Interviewer: We have a nanobody designed against a TetR family transcriptional regulator from Actinomycetota.

The target sequence is: MADGYHHGNLRAAVLEKAAEVIGREGPHALSLRSLAVGLGVSHTAPRHHFGSREGVLNALATEGFRELADRLRAGRESGGDFLDTGVEYVRFATDRPAHFDVMFTPGLLSADDEELNAARTAAFDELRTGVGSLAEEGREVEDAAAALVAGWSIVHGVATLALTGNLDRSGLRSLFEDGDLLAITRRSAGLLFGPRTPGSSGGDRIPESGSPRPE

The starting nanobody is: EVQLVESGGGLVKPGGSLRLSCAASGFNLSYYSMAWFRQAPGKEREFVSAIRPSFSTEYARSVKGRFTISRDNAKNSLYLQMNSLRAEDTAVYYCAAQLNPEDTRDEEDYSYWGQGTLVTVSS

A model of the two together, with the target as the first chain:
């Protein structure tokens, strides 16, 4: 029995350590042996819980999709609008960058992991529900599938540009006050999904003397 | 390996300004929350300021409005602009980094620490 670990859930400790390694060096640096060494446990302990490196990655991604789903649902149920949902997607990505990386890096995860597939589906269902709420916000959407893709593309793109460092290196982040990523997200997504005021899109003479006609 | 190295400390008169820097290496700064903590002689280390990967910021009440935290991910660096310095700001200032913060103000949540830089505010 490995000496030195006694704070409860080893499974959670392995996942936490895995996220640290991935955040520092990327997912390809992960190994069961280095995780065991970093935790001060037997090199077989992570294998008992996860089976393999791929098992650790599947579990980490599952955790990420579940948290994403929970955050998106909680935001909507708290009265958040579609833009608030988009901001929460980016907040998740920056709060959990290692999870986000694993969730969306091709080739890391098992195609047939039931828990992972269920978690992924739950997260996408929350995104889909968000698009459905646009009509309730006074935004009629003629092509819901395109709206879903566009909305996801904007927030995923902002998150990815930020996390890869490309938003910074391009100079685009400095065009915004303080480089506030959540504000950047809201303004960018707002160009397509922001509130609309009836009459403002076609009128150049907003201040005018519109009297009711007696007809 | 991960390394955090602070610089910019020194002696300054009350009301003066200093800018602290923290050079980071060995990790992708874009993923990390970064923070400044300080420890005055004979006191516990205390939270000063934090900045998340989103660039969202937090400040201790005692420094809000006077100190500004910022980061430059391209230069892998963290900064603390300290204005209107007071005698009670005298402390060793530490740079810290954390990947998945539950509480950016809690020093026990930070995995990586610099060695500190001394700031002395006195006449």
């Amino acid at each position: 029995m490995a000496d030195g670990y006694h704070h409860g859930n080893l499974r959670a400790a392995v996942l936490e350590k895995a996220a640290e390694v991935i955040g520092r060096e990327g997912p390809h640096a992960l190994s069961l042996r280095s995780l065991a060494v970093g935790l001060g446990v037997s090199h077989t302990a992570p294998r008992h819980h996860f089976g393999s490196r791929e098992g650790v990655l599947n579990a980490l991604a599952t955790e990420g999709f579940r948290e994403l789903a929970d955050r998106l649902r909680a935001g909507r149920e708290s009265g958040g609008d579609f833009l608030d949902t988009g901001v929460e997607y980016v907040r998740f990505a920056t709060d959990r960058p290692a999870h986000f990386d694993v969730m969306f890096t091709p080739g890391l995860l098992s195609a047939d992991d039931e828990e992972l597939n269920a978690a992924r589906t739950a997260a996408f269902d929350e995104l889909r529900t968000g698009v459905g709420s646009l009509a309730e916000e006074g935004r009629e959407v003629e092509d819901a599938a395109a709206a879903l893709v566009a909305g996801w593309s904007i927030v995923h793109g902002v998150a990815t540009l930020a996390l890869t460092g490309n938003l910074d290196r391009s100079g685009l982040r400095s065009l915004f006050e303080d480089g506030d990523l959540l504000a950047i997200t809201r303004r960018s997504a707002g160009l397509l999904f922001g509130p609309r005021t009836p009459g403002s899109s076609g009128g150049d003479r907003i201040p005018e003397s519109g009297s009711p006609r007696p007809e | 390996e991960v390394q955090l190295v602070e610089s910019g400390g020194g002696l300054v008169k009350p009301g003066g300004s200093l800018r602290l820097s923290c050079a980071a290496s060995g990790f992708n700064l874009s993923y990390y929350s970064m923070a400044w903590f300080r420890q005055a002689p004979g006191k516990e280390r205390e939270f000063v300021s934090a900045i998340r990967p989103s660039f969202s910021t937090e400040y201790a009440r005692s420094v809000k409005g006077r100190f500004t935290i910022s980061r430059d991910n391209a230069k892998n660096s963290l900064y603390l602009q300290m204005n209107s310095l007071r005698a009670e700001d005298t402390a060793v200032y530490y740079c810290a980094a954390q990947l998945n913060p539950e509480d950016t103000r809690d020093e026990e949540d930070y995995s990586y620490w610099g060695q500190g830089t001394l700031v002395t505010v006195s006449s």

How does it sit?

Designer: The structures and outcomes here are all computed from predicted interfaces, not measured. Numbering runs sequentially along each chain, with no antibody scheme.

The site is mostly helical. In the binder's CDR1, Y31 rests against target G23, P97 and L163 and hydrogen-bonds to target D101. In CDR2, P53 and S54 meet target T94, while F55 lies against target R173 and G179. CDR3's L99 covers target A19, G23 and P97, and binder V2, F27 and Y112 gather around target R24. Each variant is compared with the template, meaning the best design so far.

Interviewer: What happens with the replacements Y32K and F55N?

Designer: Predicted binding is greatly reduced. Binder Y32 only grazes target E20, G23 and R24, while F55 has firmer contact with target R173 and G179. Losing either ring could matter, but the variant has no reliable pose from which to read new contacts.

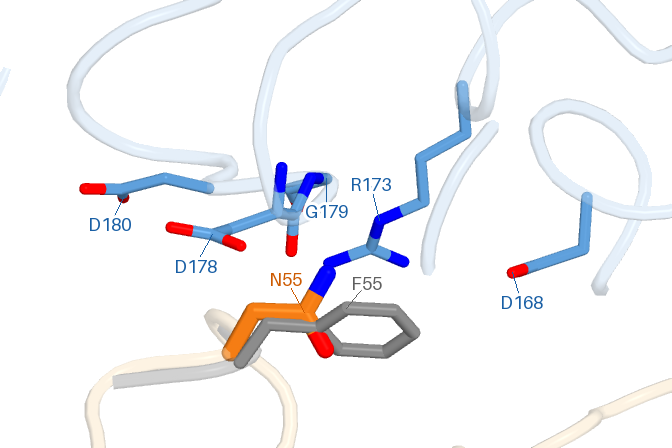
F55N is overlaid on the template's pose near target R173 and G179, with the old side chain gray, the new one orange and target residues blue. Only one of the repeated predictions is pictured each time, with dashes for its possible hydrogen bonds; the text goes by what most predictions agree on, which may be fewer bonds.

Interviewer: And Y31F alone?

Designer: Computed binding goes down sharply, and the nanobody's placement becomes uncertain. Phenylalanine keeps the ring but lacks the hydroxyl that bonds to target D101, which suggests that this template depends on that polar link.

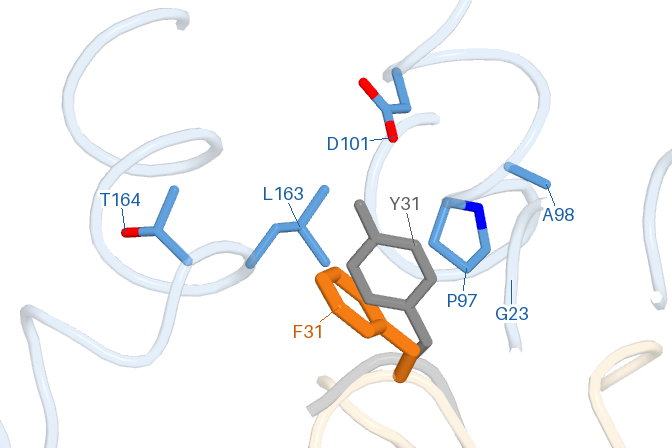
Y31F is overlaid on the template's pose near target P97, D101 and L163.

Interviewer: How about F55Q with S111D?

Designer: Predicted binding is much reduced, with no dependable pose. Binder S111, in CDR3, has no steady target contact, so I suspect the loss of the ring against target R173, although this pair doesn't isolate it.

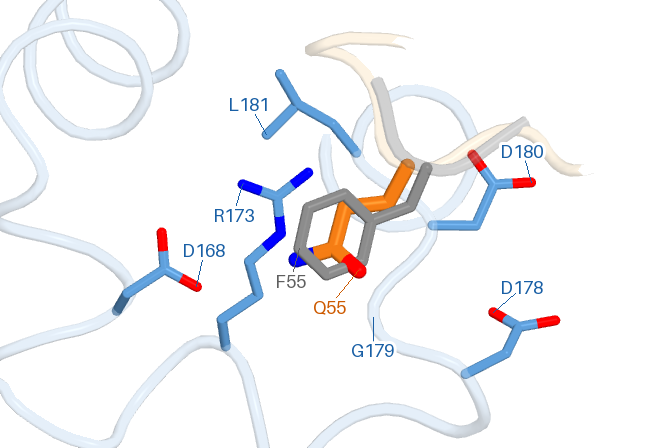
F55Q is shown with target R173, G179 and L181.

Interviewer: What do N28Y, Y32E, L99V and S111Y do together?

Designer: They send computed binding far down. Valine may be too short to replace leucine against target A19, G23 and P97, and glutamate at binder position 32 could repel target E20. With four replacements and no settled pose, these remain guesses.

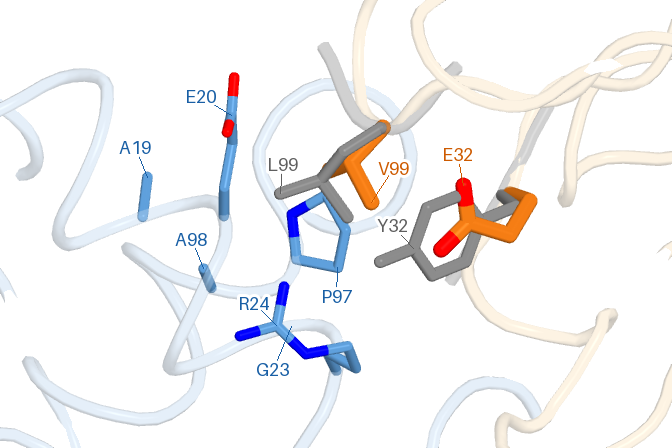
L99V and Y32E are overlaid on the template's pose near target A19, E20, G23 and P97.

Interviewer: And Y31L with F55Y?

Designer: Predicted binding is heavily reduced. Leucine gives up both the ring against target P97 and L163 and the bond to target D101, while tyrosine adds a hydroxyl near target R173 and G179. The modelled complex is too uncertain to separate their effects.

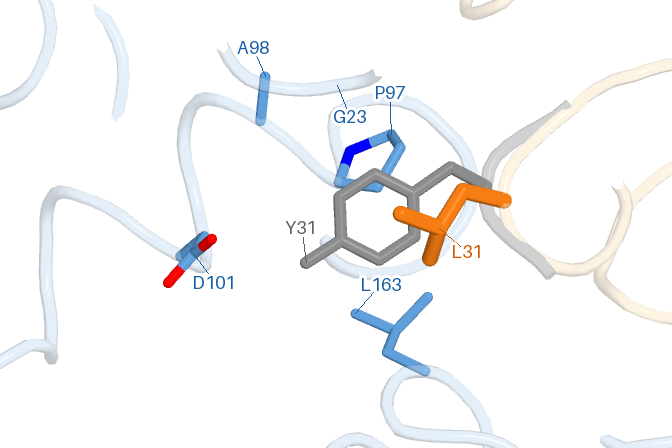
Y31L is overlaid on the template's pose beside target P97, D101 and L163.

Interviewer: What about P101A and S111R, in CDR3?

Designer: Computed binding goes down steeply, and no clear pose emerges. Neither original residue touches the target steadily, so the contacts don't explain this result.

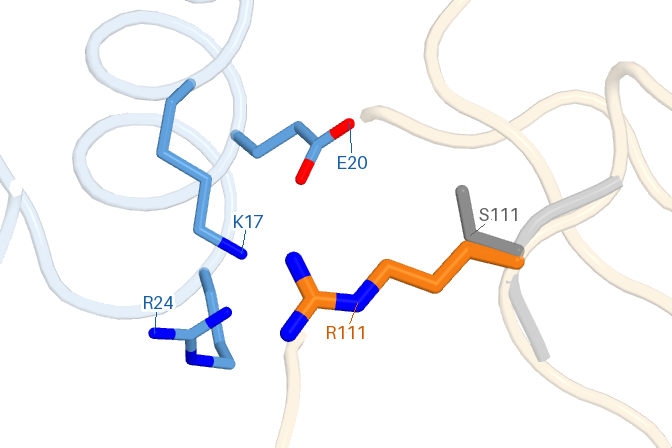
S111R is overlaid on the template's pose near target K17, E20 and R24.

Interviewer: How do F27W, Y31V, Y32L and L99M fare?

Designer: Predicted binding is greatly reduced, and the new contacts can't be established. These hydrophobic replacements reshape the surface facing target G23, R24 and P97, and valine cannot supply the side-chain bond to target D101. Poorer fit and that missing bond may both contribute.

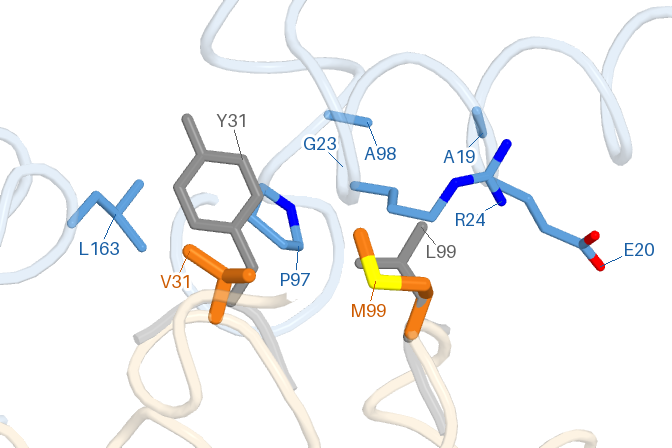
Y31V and L99M are overlaid on the template's pose near target A19, G23, P97 and L163.

Interviewer: What does F55T do by itself?

Designer: It takes computed binding far down, leaving no trustworthy pose. Threonine is small, branched and polar, and probably cannot replace a broad ring lying against target R173 and G179.

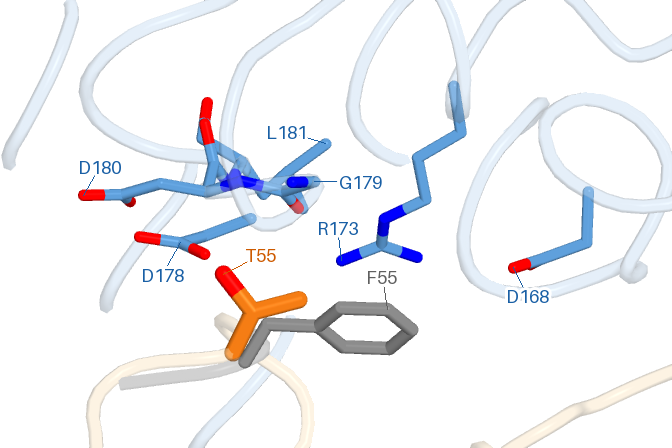
F55T is overlaid on the template's pose near target R173, G179 and L181.

Interviewer: And N28R?

Designer: Predicted binding is improved, and this variant becomes the template. The asparagine only brushes target G23, R24 and L163. Arginine hydrogen-bonds to the backbone of target I22 and forms a salt bridge with target D101, so its length and positive charge appear to suit this spot. Elsewhere, binder S30 gains a hydrogen bond to the backbone of target L163, and binder E102 a salt bridge with target R96.

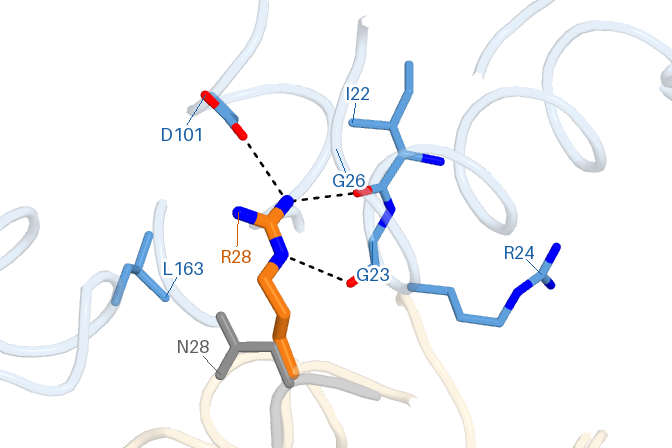
N28R is shown with target I22, G23, R24 and D101.

Interviewer: What follows from R28N with L99F?

Designer: Computed binding goes down a long way, with no reliable placement. Returning to asparagine removes arginine's links to target I22 and D101. Yet the starting design holds a pose with that asparagine, so phenylalanine may also be too bulky against target A19, G23 and P97.

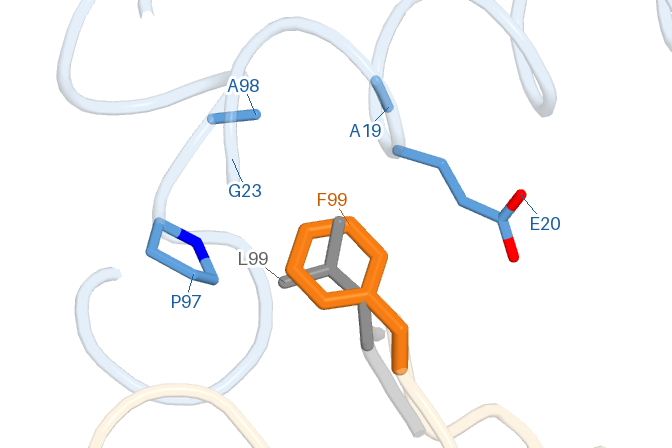
L99F is shown with target A19, G23 and P97.

Interviewer: And R28K, P53L, P101G and Y112L?

Designer: Predicted binding is sharply reduced. Lysine keeps the charge but lacks arginine's forked tip, which may be needed to join target I22 and D101. Leucine at binder position 112 also cannot make tyrosine's hydrogen bond to target R24. The pose is unresolved, and no single replacement can be blamed.

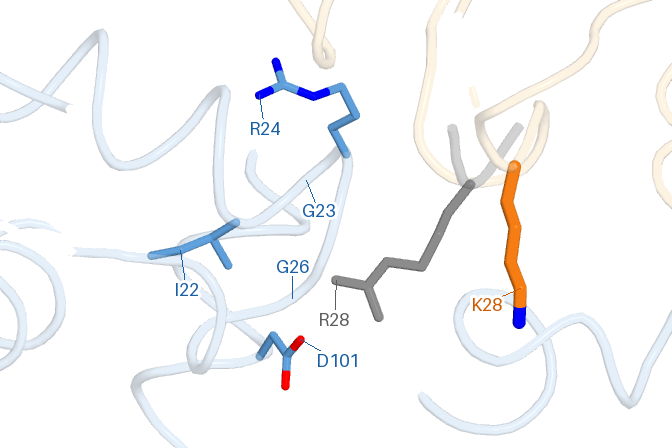
R28K is overlaid on the template's pose near target I22 and D101.

Interviewer: What about F55Q alone on this template?

Designer: Computed binding goes down greatly, and the nanobody finds no convincing position even with its R28 present. A flexible polar amide seems a poor substitute for the ring against target R173 and G179.

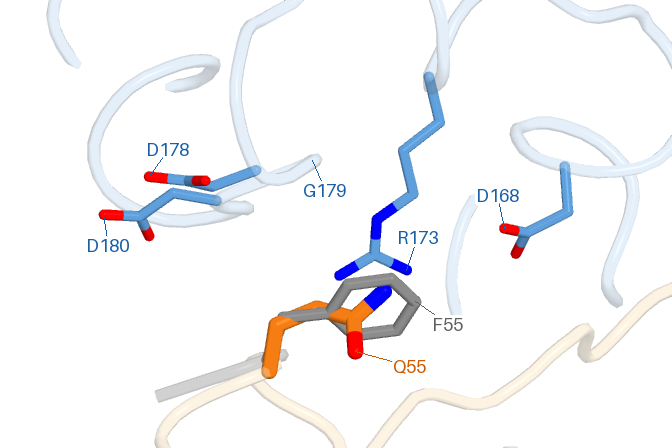
F55Q is shown with target D168, R173 and G179.

Interviewer: How does Y31F do with P53V?

Designer: Predicted binding is essentially unchanged, so the template stays. Binder F31 loses the hydrogen bond but rests against target P97, D101 and L163. Binder V53 still meets target T94, although it and S54 lose their backbone bonds to target R173. The contrast with Y31F alone suggests that the hydroxyl is dispensable once binder R28 engages target D101.

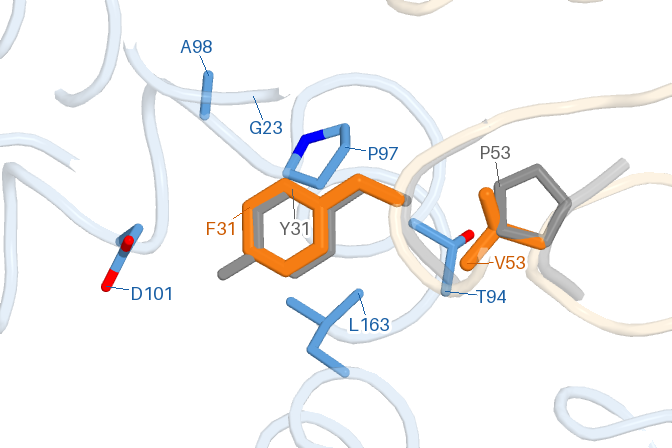
Y31F and P53V are shown with target T94, P97, D101 and L163.

Interviewer: And Y31F with Q98L, N100G and D109N?

Designer: Computed binding goes up, and all four replacements enter the template. Binder F31 nestles against target G23, P97, A98, D101 and L163. Binder positions 98 and 109 have no steady target contact before or after, and N100G trades contact with target R96 for a light touch on target D95.

Binder P101 now leans on target D95 and R96, and binder R28 adds a backbone-to-backbone bond with target G23, though binder E102 loses its salt bridge. Glycine may let CDR3 settle differently, but the gain belongs to the group.

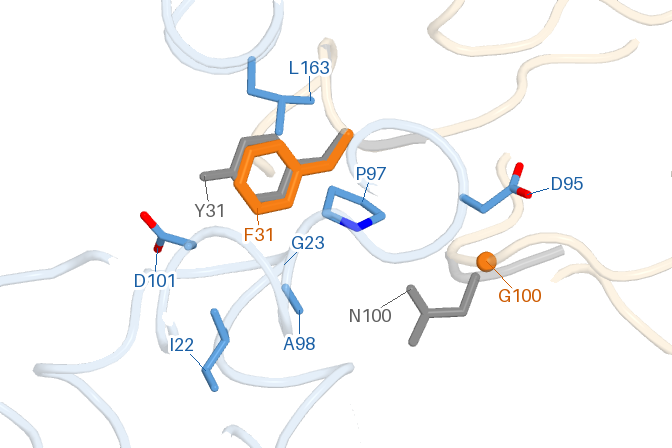
Y31F and N100G are shown with target D95, P97, A98, D101 and L163.

Interviewer: What happens with L29F and P101Q?

Designer: Predicted binding is improved, and both are carried forward. Binder position 29 has no steady target contact either way, while Q101 keeps proline's contact with target D95 but not R96.

Elsewhere, binder S54 and F55 gain packing against target T94 and L181 respectively. The backbone of binder R71 bonds to target R173, while binder P53 and S54 lose their bonds to it, and binder F31 loses its packing against target G23. The nanobody may be seated a little differently, but I can't assign that to either replacement.

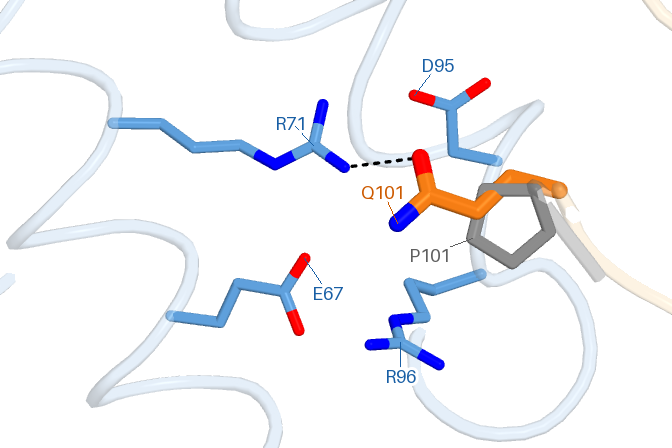
P101Q is shown with target E67, R71, D95 and R96.

Interviewer: And G26I, F27N, R28G and G100L?

Designer: Computed binding goes down drastically, with no credible pose. The binder loses the ring against target R24 and the arginine that links target I22 and D101. Those losses are plausible causes, though replacing two glycines with bulky residues could also strain the loops.

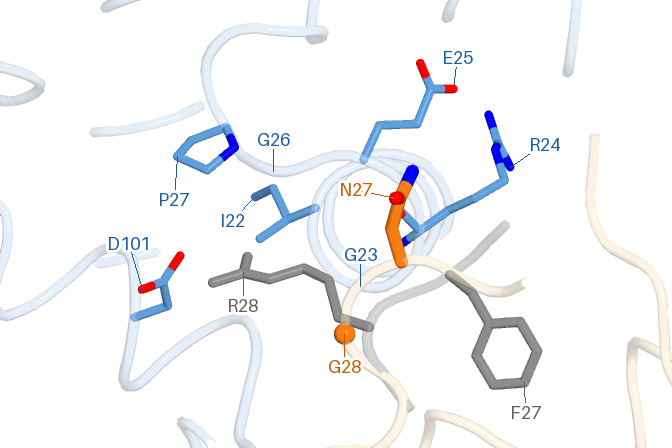
R28G and F27N are overlaid on the template's pose near target I22, R24 and D101.

Interviewer: Which design ranks highest overall?

Designer: The one carrying N28R, L29F, Y31F, Q98L, N100G, P101Q and D109N. Its predicted binding is greatly improved over the start, and its interface is modelled with confidence.

Its sequence is: EVQLVESGGGLVKPGGSLRLSCAASGFRFSFYSMAWFRQAPGKEREFVSAIRPSFSTEYARSVKGRFTISRDNAKNSLYLQMNSLRAEDTAVYYCAALLGQEDTRDEENYSYWGQGTLVTVSS

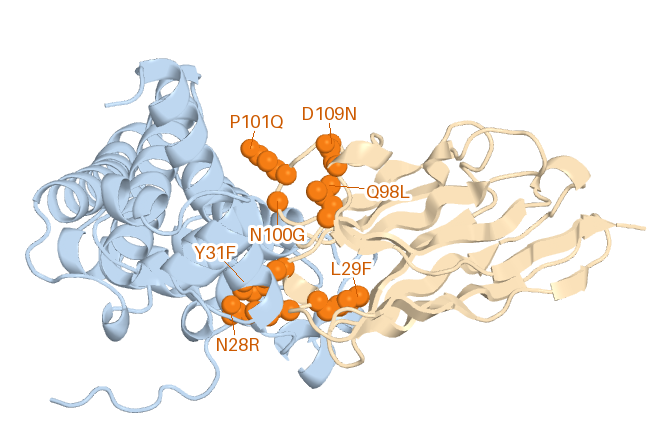
The whole final complex is shown with the target pale blue, the binder pale orange and side chains that differ from the start as orange spheres.

Interviewer: What does this target want from a binder?

Designer: The predictions favor a polar partner for target D101, best supplied here by arginine at binder position 28, which also reaches the backbone of target I22. They favor an aromatic ring at binder position 31 against target P97 and L163, with phenylalanine tolerated only alongside that arginine. At binder position 55, they favor phenylalanine against target R173, G179 and L181.

They also lean toward keeping binder L99 against target A19 and G23, and binder F27 against target R24, though that evidence comes from combined replacements. The changes to avoid are polar side chains in place of binder F55, probably non-aromatic ones at position 31 or extra bulk at 99, and anything that leaves target D101 without a hydrogen bond or salt bridge from the binder.